User: The target is a HIT family protein from the Terrabacteria group.

Target sequence: MKLTCIFCDYTAIPEQKIIFENDWCVFLQMPQDILEGSGVIIPKAHKETVFDLSEAEWKATYTLLEKVKPYLDSHFLPAGYSVGWNCYQVGGQSIPHAHLHVIPRYADEPFAGKGIRNWFKNEANRRPGQRAY

Starting antibody Fv, numbered sequentially along each chain: VH: QVQLQESGPGLVKPSETLSLTCTVSGFSVKFYLMHWVRQAPGKGLEWLGVINGRGATYYNTPFTSRLTISVDTSKNQFSLKLSSVTAADTAVYYCARLNPDVDVHWGQGTLVTVSS VL: EIVLTQSPDFQSVTPKEKVTITCRASQSVDYFLHWYQQKPDQSPKLLIKHASELESGIPSRFSGSGSGTDFTLTINSLEAEDAATYYCQQDLALPITFGQGTKLEIK

Folding the sequences together gives this model.
Amino acid sequence: MKLTCIFCDYTAIPEQKIIFENDWCVFLQMPQDILEGSGVIIPKAHKETVFDLSEAEWKATYTLLEKVKPYLDSHFLPAGYSVGWNCYQVGGQSIPHAHLHVIPRYADEPFAGKGIRNWFKNEANRRPGQRAY
Amino acid sequence: QVQLQESGPGLVKPSETLSLTCTVSGFSVKFYLMHWVRQAPGKGLEWLGVINGRGATYYNTPFTSRLTISVDTSKNQFSLKLSSVTAADTAVYYCARLNPDVDVHWGQGTLVTVSS
Amino acid sequence: EIVLTQSPDFQSVTPKEKVTITCRASQSVDYFLHWYQQKPDQSPKLLIKHASELESGIPSRFSGSGSGTDFTLTINSLEAEDAATYYCQQDLALPITFGQGTKLEIK
């Protein structure tokens, strides 16, 4: 357990709900209005990224995801999902404890149909000196 | 104070469309999944379907071709239409919020009889 | 579809006795199993949520246990007002399903 990591002590996170738990992982959900129903699957042990998960933790993540999708369907009735990991600071990871985002998507979103790559492919994100095609 | 009230005709002819409205007070239907459940006389509870405040629906398999659930957030109402009814559709119809994490509330139910 | 099978379908019971009702799911519902009481001409009333959590205002003689596929509703020291039909319900996955019901009568 890492004392400065909020995911290492996930039972103490204000307003966070523990929805599912298995031997290695938990699914956590924070009430929110823009990404309604969004949550994360995390290992209980402190692992910085998905690249550090043991085989057991990978299998436990998959097992929880099989429960999470029907649960989110039943409780939020979304039209789709965005699922993914951010790894390291440059990859957008703000908490250095592996967390798989499971994000219900809704047909009435202004950005409905825009996936993970949409923002990274923006022309404003071109690296300095990179040749345009 | 939470209240759900079903309303609509108590008698419907075979082959016609059963139409009910649930009027909700005490919370906004915009933010909760709302359900329809029915119970034939002397029988168990049968879940019909659900709608969210955005109008997305999921219908129980036997009803996918005949059932329409809709929501009117400006009136804080949601409704049910069941087409091509037969005597087998005679039941008490309940509207409900079935969210144990917040609250579970059932309407009082309304009997709809399908008869010529 | 997750099928919920209750047992027994019917039970005649003496006041002050302990009553147990079981609910078996065709596949795991984790803890997403709830118990309702329905008296004649009334709407269902939630008794137990999430397998074992007593709903506010429900007498402590009611309790629930189990997880996964096997669940039990217990009434300790049955009272005359407990004569009703009892249903289990799952909301882990759509479609939402109910057990077939268990009718309790007073001897």
């Amino acid at each position: 357990m890492k004392l400065t990591c909020i995911f290492c002590d996930y039972t103490a996170i204000p307003e966070q709900k523990i929805i599912f738990e298995n031997d290695w992982c938990v699914f956590l959900q924070m009430p929110q209005d823009i990404l309604e129903g969004s949550g994360v699957i995390i290992p209980k042990a402190h692992k910085e990224t998905v690249f550090d998960l043991s085989e057991a933790e990978w299998k436990a993540t998959y097992t929880l995801l099989e429960k999470v999708k029907p649960y989110l369907d039943s409780h939020f009735l979304p039209a789709g999902y965005s699922v993914g990991w951010n790894c390291y600071q440059v990859g957008g990871q703000s908490i250095p404890h592996a967390h798989l985002h499971v994000i219900p998507r809704y047909a009435d979103e202004p950005f409905a149909g825009k996936g993970i790559r949409n923002w990274f492919k923006n022309e404003a994100n071109r690296r300095p000196g990179q040749r345009a095609y | 104070q939470v209240q759900l009230q079903e309303s609509g005709p108590g008698l419907v002819k075979p082959s016609e469309t059963l139409s009910l409205t649930c009027t909700v007070s005490g919370f906004s239907v915009k933010f909760y999944l709302m359900h329809w459940v029915r119970q034939a006389p002397g029988k168990g509870l049968e879940w019909l379907g659900v709608i969210n405040g955005r109008g997305a629906t999921y219908y129980n398999t036997p009803f996918t071709s005949r059932l329409t659930i809709s929501v009117d957030t400006s009136k804080n109402q949601f409704s049910l239409k069941l087409s091509s009814v037969t005597a087998a559709d005679t039941a008490v119809y309940y509207c409900a919020r079935l969210n144990p994490d917040v609250d579970v509330h059932w309407g009082q139910g309304t009997l709809v009889t399908v008869s010529s | 579809e997750i099928v919920l099978t209750q047992s027994p379908d019917f039970q005649s019971v003496t006041p002050k006795e302990k009553v147990t009702i079981t609910c078996r799911a065709s596949q795991s519902v984790d803890y997403f199993l709830h118990w309702y009481q329905q008296k004649p001409d009334q709407s269902p009333k939630l008794l137990i949520k999430h397998a074992s959590e007593l709903e506010s205002g429900i007498p402590s003689r009611f309790s629930g246990s189990g997880s996964g596929t096997d669940f039990t509703l217990t009434i300790n020291s049955l009272e005359a007002e407990d004569a009703a039909t009892y249903y289990c319900q799952q909301d882990l996955a759509l479609p939402i399903t109910f057990g077939q019901g268990t009718k309790l009568e007073i001897k």

Model: The structures and binding effects here are model predictions, so experiments could show something different.

User: What happens with VH A56L and VL Y31G?

Model: Predicted affinity falls sharply. In the parent sequence, the best design so far, VH Ala56 in CDR-H2 rests against target Leu77, while VL Tyr31 in CDR-L1 contacts target Ile19 and hydrogen-bonds to its backbone. Leucine may crowd the first site, and glycine removes a contacting side chain, but the variant has no reliable modelled complex to confirm either explanation.

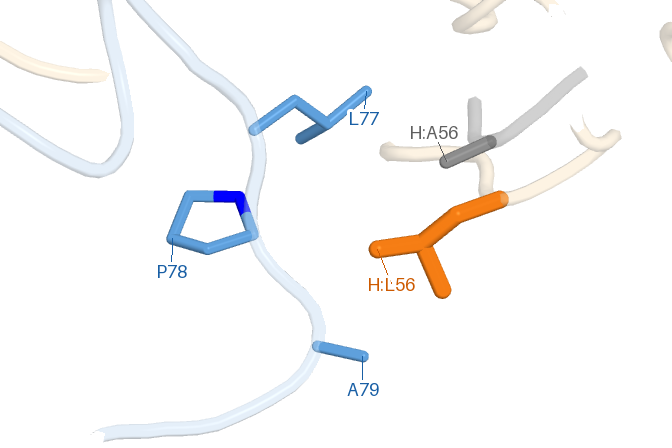
VH A56L near target Leu77, Pro78 and Ala79, with the old side chain gray, the new one orange and target residues blue. Here and below, any dashes link polar atoms that lie close in one sampled model; some don't hold up in repeat predictions, and the text doesn't count them.

User: What about VL F32D with D91L?

Model: This pair is predicted to diminish binding greatly. VL Phe32 lies against target Ile19, Phe20, Tyr71 and His75, a largely hydrophobic patch that probably disfavors a carboxylate. VL Asp91 in CDR-L3 hydrogen-bonds to target His75, which a leucine side chain cannot do.

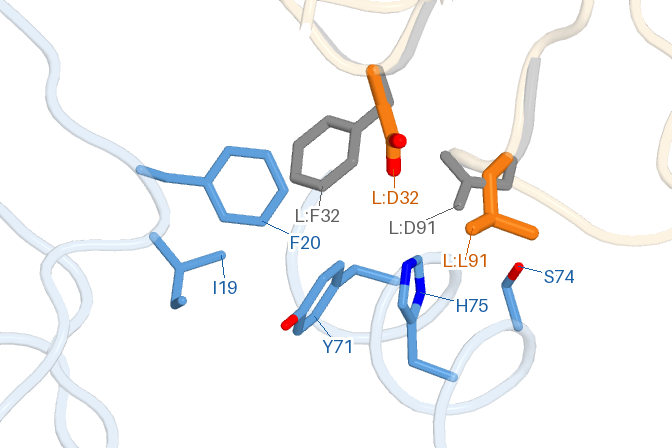
VL F32D and D91L overlaid on the parent pose, near target Phe20, Tyr71 and His75.

User: And VL L92N with L94R?

Model: The variant comes out far behind in the prediction. In CDR-L3, Leu92 contacts target Phe20 and shares a backbone hydrogen bond with target Tyr71, while VL Leu94 leans on target Asp73 and Ser74. Polar replacements plausibly weaken this packing, though their placement is uncertain.

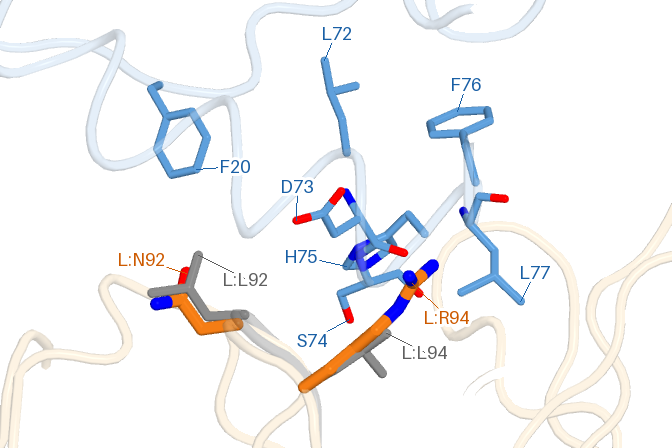
VL L92N and L94R overlaid on the parent pose, near target Phe20, Asp73 and Ser74.

User: How do VL Y31V and F32Y fare?

Model: Predicted affinity is about level, so the parent sequence stays. VL Val31 loses the hold on target Ile19, but VL Tyr32 now hydrogen-bonds to that backbone. Its ring still meets target Ile19, Phe20 and Tyr71, though no longer His75. The new bond may compensate for the lost one.

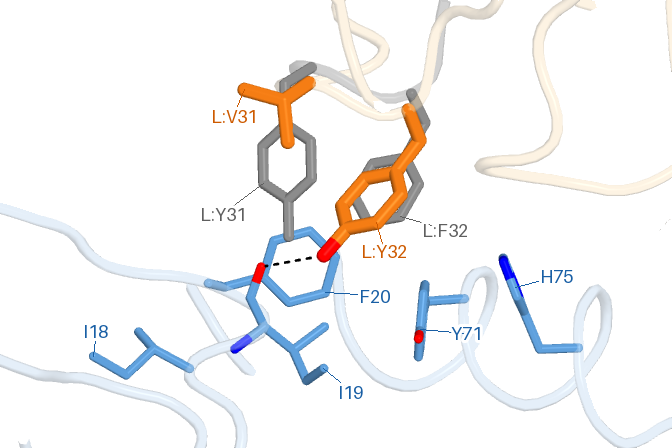
VL Y31V and F32Y beside target Ile19, Phe20 and Tyr71.

User: What about VH A56Y with VL F32Q and A93Q?

Model: Predicted affinity falls steeply, and no dependable binding mode emerges. VL Gln32 gives up the ring facing the target's aromatic patch, and VH Tyr56 may be too bulky beside target Leu77. The original VL Ala93 only grazes target Pro70 and Ser74. The three effects cannot be separated.

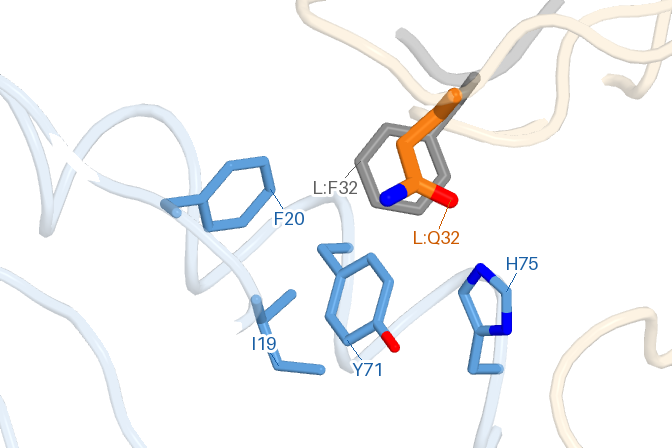
VL F32Q beside target Ile19, Phe20, Tyr71 and His75.

User: And VH L33Y and R54F with VL L92F?

Model: Together they are predicted to diminish binding severely. VH Leu33 in CDR-H1 fits against target His75, Phe76 and Leu77, where tyrosine may lack room. VH Arg54 forms salt bridges with target Glu36 and Asp108, which phenylalanine cannot keep. Any separate effect of VL L92F, beside target Phe20, is hidden.

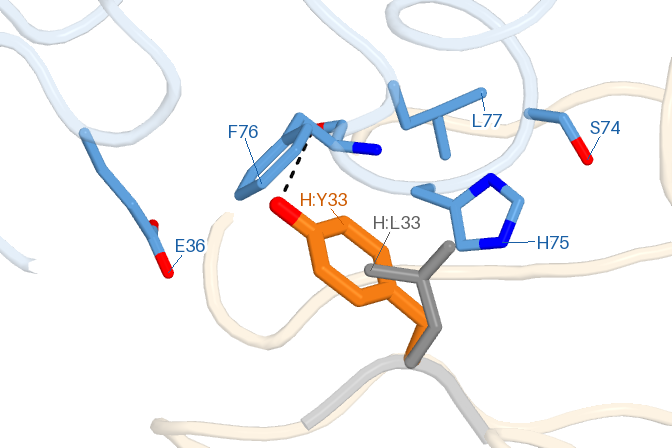
VH L33Y beside target His75, Phe76 and Leu77.

User: What do VL D30G, Y31W and F32R do?

Model: They come out far behind in the prediction. Replacing VL Asp30 removes its salt bridge with target Lys67 and its packing against target Phe20. Tryptophan may disturb the bond to target Ile19, and arginine brings charge to the patch that VL Phe32 covers.

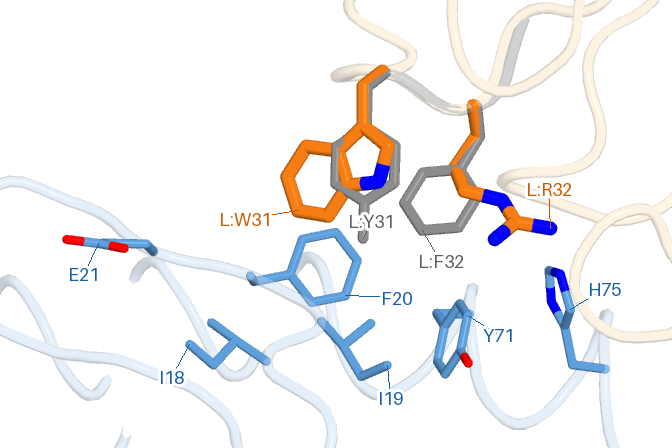
VL Y31W and F32R overlaid on the parent pose, near target Ile19, Phe20 and Tyr71.

User: How about VH L33F with I51M?

Model: Predicted affinity falls a long way. VH Ile51 only brushes target Leu77, whereas VH Leu33 sits against target His75, Phe76 and Leu77. A rigid ring fitting poorly there seems the likelier cause, although methionine could contribute.

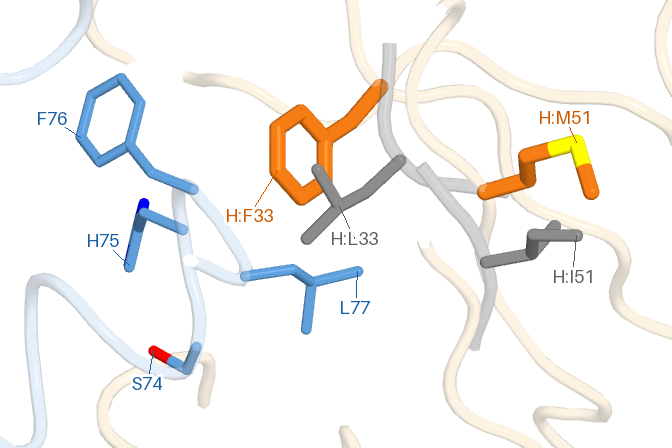
VH L33F and I51M near target His75, Phe76 and Leu77.

User: And VH A56K with VL D91G?

Model: These are predicted to diminish binding heavily. Lysine puts a long, charged side chain beside hydrophobic target Leu77. Glycine forfeits the side-chain bond to target His75 and may loosen the CDR-L3 backbone that bonds to target Ser74.

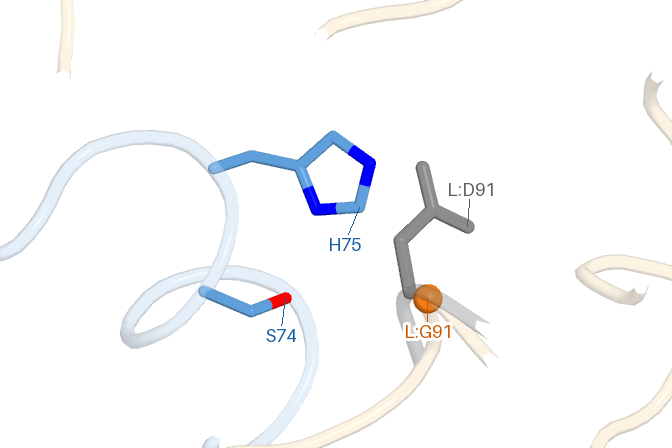
VL D91G beside target Ser74 and His75.

User: What happens with VL Y31R and L92F?

Model: Predicted affinity rises, and this variant becomes the parent sequence. VL Arg31 keeps tyrosine's contacts with target Ile19 and adds a hydrogen bond to the backbone of target Ile18. VL Phe92 still meets target Phe20 and extends to Lys67 and Pro70, but loses the backbone bond to target Tyr71. VL Phe32 also slips off target His75. Arginine's multiple hydrogen-bond donors and the broader ring plausibly outweigh those losses, though neither substitution is isolated.

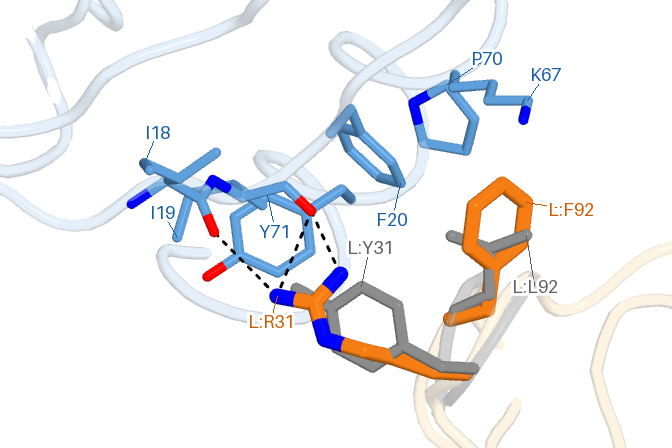
VL Y31R and L92F near target Ile18, Ile19, Phe20, Lys67 and Pro70.

User: What about VH L33K with VL D91E?

Model: The prediction puts this variant far behind the new parent sequence. Lysine introduces charge where VH Leu33 touches target His75 and Phe76. Glutamate preserves the charge of VL Asp91, but its extra length may upset the hydrogen bonds to target Ser74 and His75.

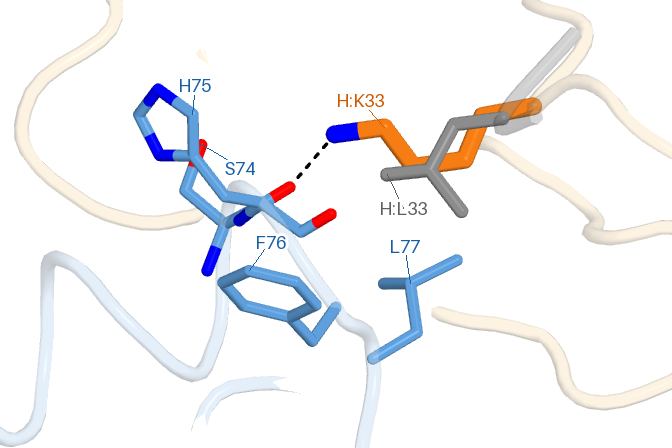
VH L33K beside target His75, Phe76 and Leu77.

User: And VH D101I with VL F32W?

Model: A large fall in affinity is predicted. VH Asp101 in CDR-H3 has only marginal contact with target Lys17 and Tyr71, while VL Phe32 nestles against target Phe20 and Tyr71. Tryptophan may be too large there, though losing the aspartate could also matter.

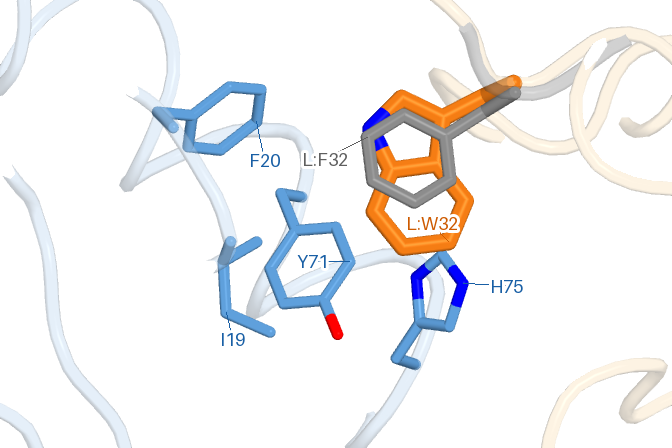
VL F32W overlaid on the parent pose, near target Phe20, Tyr71 and His75.

User: How do VH D103G and VL A93W fare?

Model: They are predicted to boost binding, and both enter the parent sequence. VL Trp93 lies against target Pro70, which alanine only skims, and aromatic rings often pair well with proline. VL Phe32 regains target His75, and the VL Phe92 backbone bonds to target Ser74. Meanwhile VL Arg31 loses its packing against target Ile19, and VL Asp91 its hydrogen bonds to target His75. VH position 103 has no lasting target contact before or after, so any contribution from it is probably indirect.

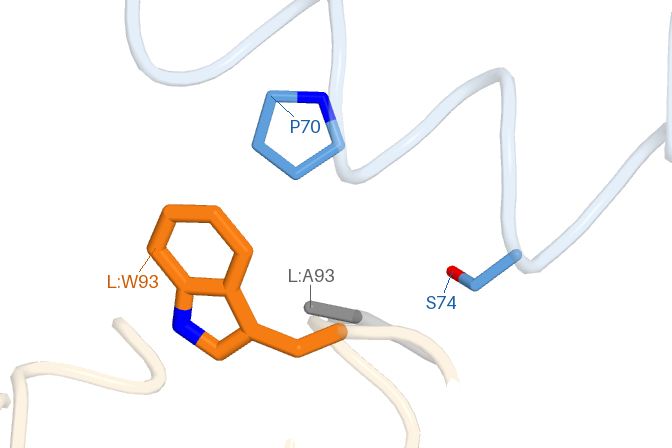
VL A93W beside target Pro70 and Ser74.

User: What about VH N99Q with VL A51V?

Model: Predicted binding is essentially unchanged, and neither substitution is kept here. These positions, in CDR-H3 and CDR-L2 respectively, make no persistent target contact with either the old or the new side chains.

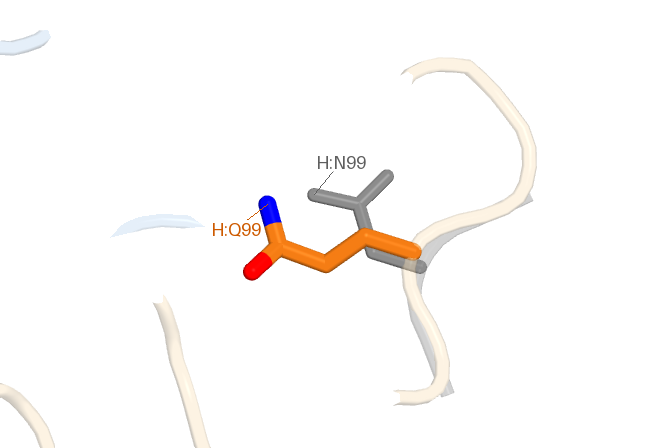
VH N99Q, with no target residue close enough to draw.

User: And VH I51T and N52S with VL A51V?

Model: This variant comes out ahead in the prediction and becomes the parent sequence. In CDR-H2, Thr51 gains a faint contact with target Leu77. VH Ser52 grazes only that leucine, where asparagine also brushes target Phe76. VL Val51 remains outside the interface. These contacts do not explain the gain.

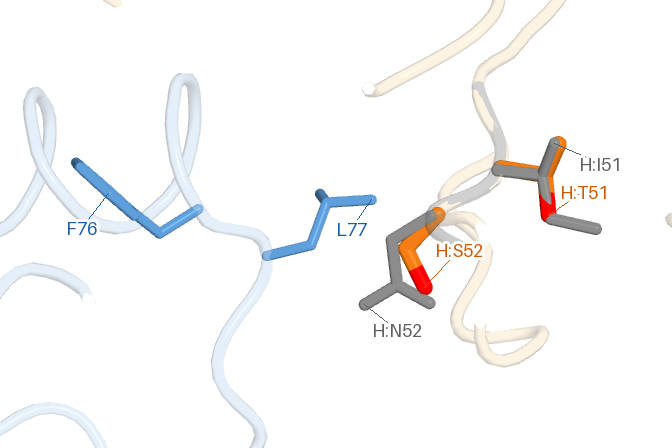
VH I51T and N52S near target Phe76 and Leu77.

User: What do VL R31V, D91Q and W93L do?

Model: They are predicted to diminish binding drastically. A valine side chain cannot reproduce the hydrogen bond from VL Arg31 to target Ile19, and leucine offers target Pro70 no aromatic face. Glutamine might also shift the backbone that bonds to target Ser74.

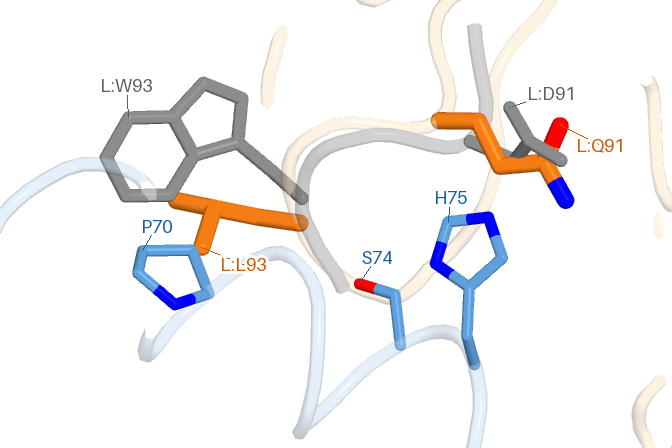
VL D91Q and W93L near target Pro70, Ser74 and His75.

User: How about VL D30T with F92I?

Model: Predicted affinity falls far below that of the parent sequence. Threonine cannot form the salt bridge to target Lys67. Smaller, branched isoleucine probably cannot span target Phe20, Lys67, Pro70 and Tyr71 as VL Phe92 does.

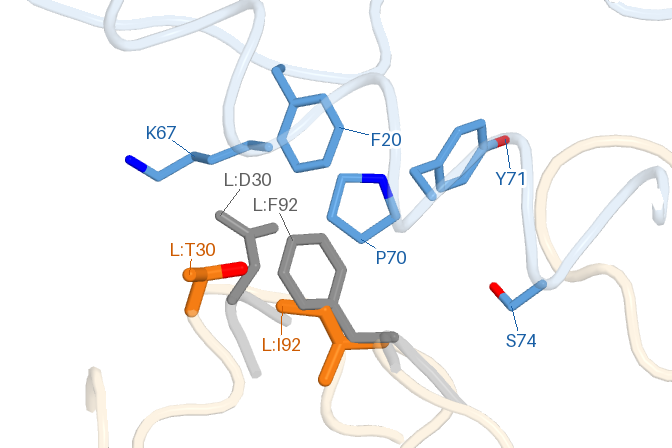
VL D30T and F92I near target Phe20, Lys67, Pro70 and Tyr71.

User: Which design is best overall, and what does this target want from a binder?

Model: The best carries VH I51T, N52S and D103G with VL Y31R, A51V, L92F and A93W. It comes out far ahead of the start in the prediction, with a confidently modelled interface.

Final design: VH: QVQLQESGPGLVKPSETLSLTCTVSGFSVKFYLMHWVRQAPGKGLEWLGVTSGRGATYYNTPFTSRLTISVDTSKNQFSLKLSSVTAADTAVYYCARLNPDVGVHWGQGTLVTVSS VL: EIVLTQSPDFQSVTPKEKVTITCRASQSVDRFLHWYQQKPDQSPKLLIKHVSELESGIPSRFSGSGSGTDFTLTINSLEAEDAATYYCQQDFWLPITFGQGTKLEIK

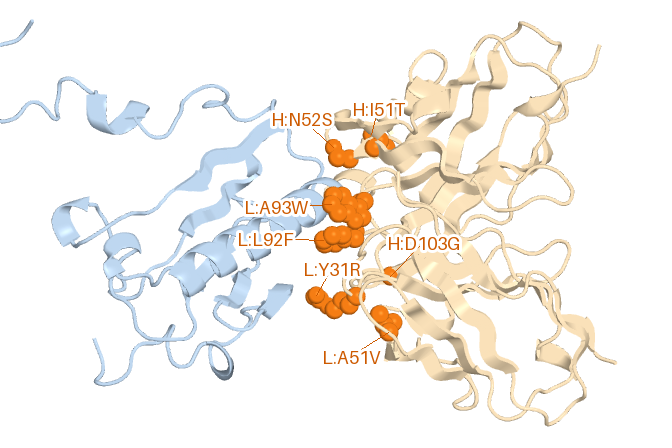
The final complex, with the target pale blue, the binder pale orange and side chains that differ from the start as orange spheres.

The predictions favor aromatic packing against the target's helix and neighboring strand. VL Phe32 covers target Phe20, Tyr71 and His75, VL Phe92 spans target Phe20, Lys67, Pro70 and Tyr71, and VL Trp93 meets target Pro70. Aliphatic side chains extend this surface, with VL Leu94 against target Asp73 and Ser74, and VH Leu33 and Val50 around target Leu77.

The favored polar contacts are salt bridges from VL Asp30 to target Lys67 and from VH Arg54 to target Asp108, a donor such as VL Arg31 for the backbone of target Ile19, and backbone bonds from VL Asp91 and Phe92 to target Ser74.

The predictions argue against rings or lysine at VH 33, long or bulky residues at VH 56, charge, glutamine or tryptophan at VL 32, and replacing VL Asp30 or Asp91. These cautions are inferences, since each comes from variants with several substitutions and no reliable modelled complex.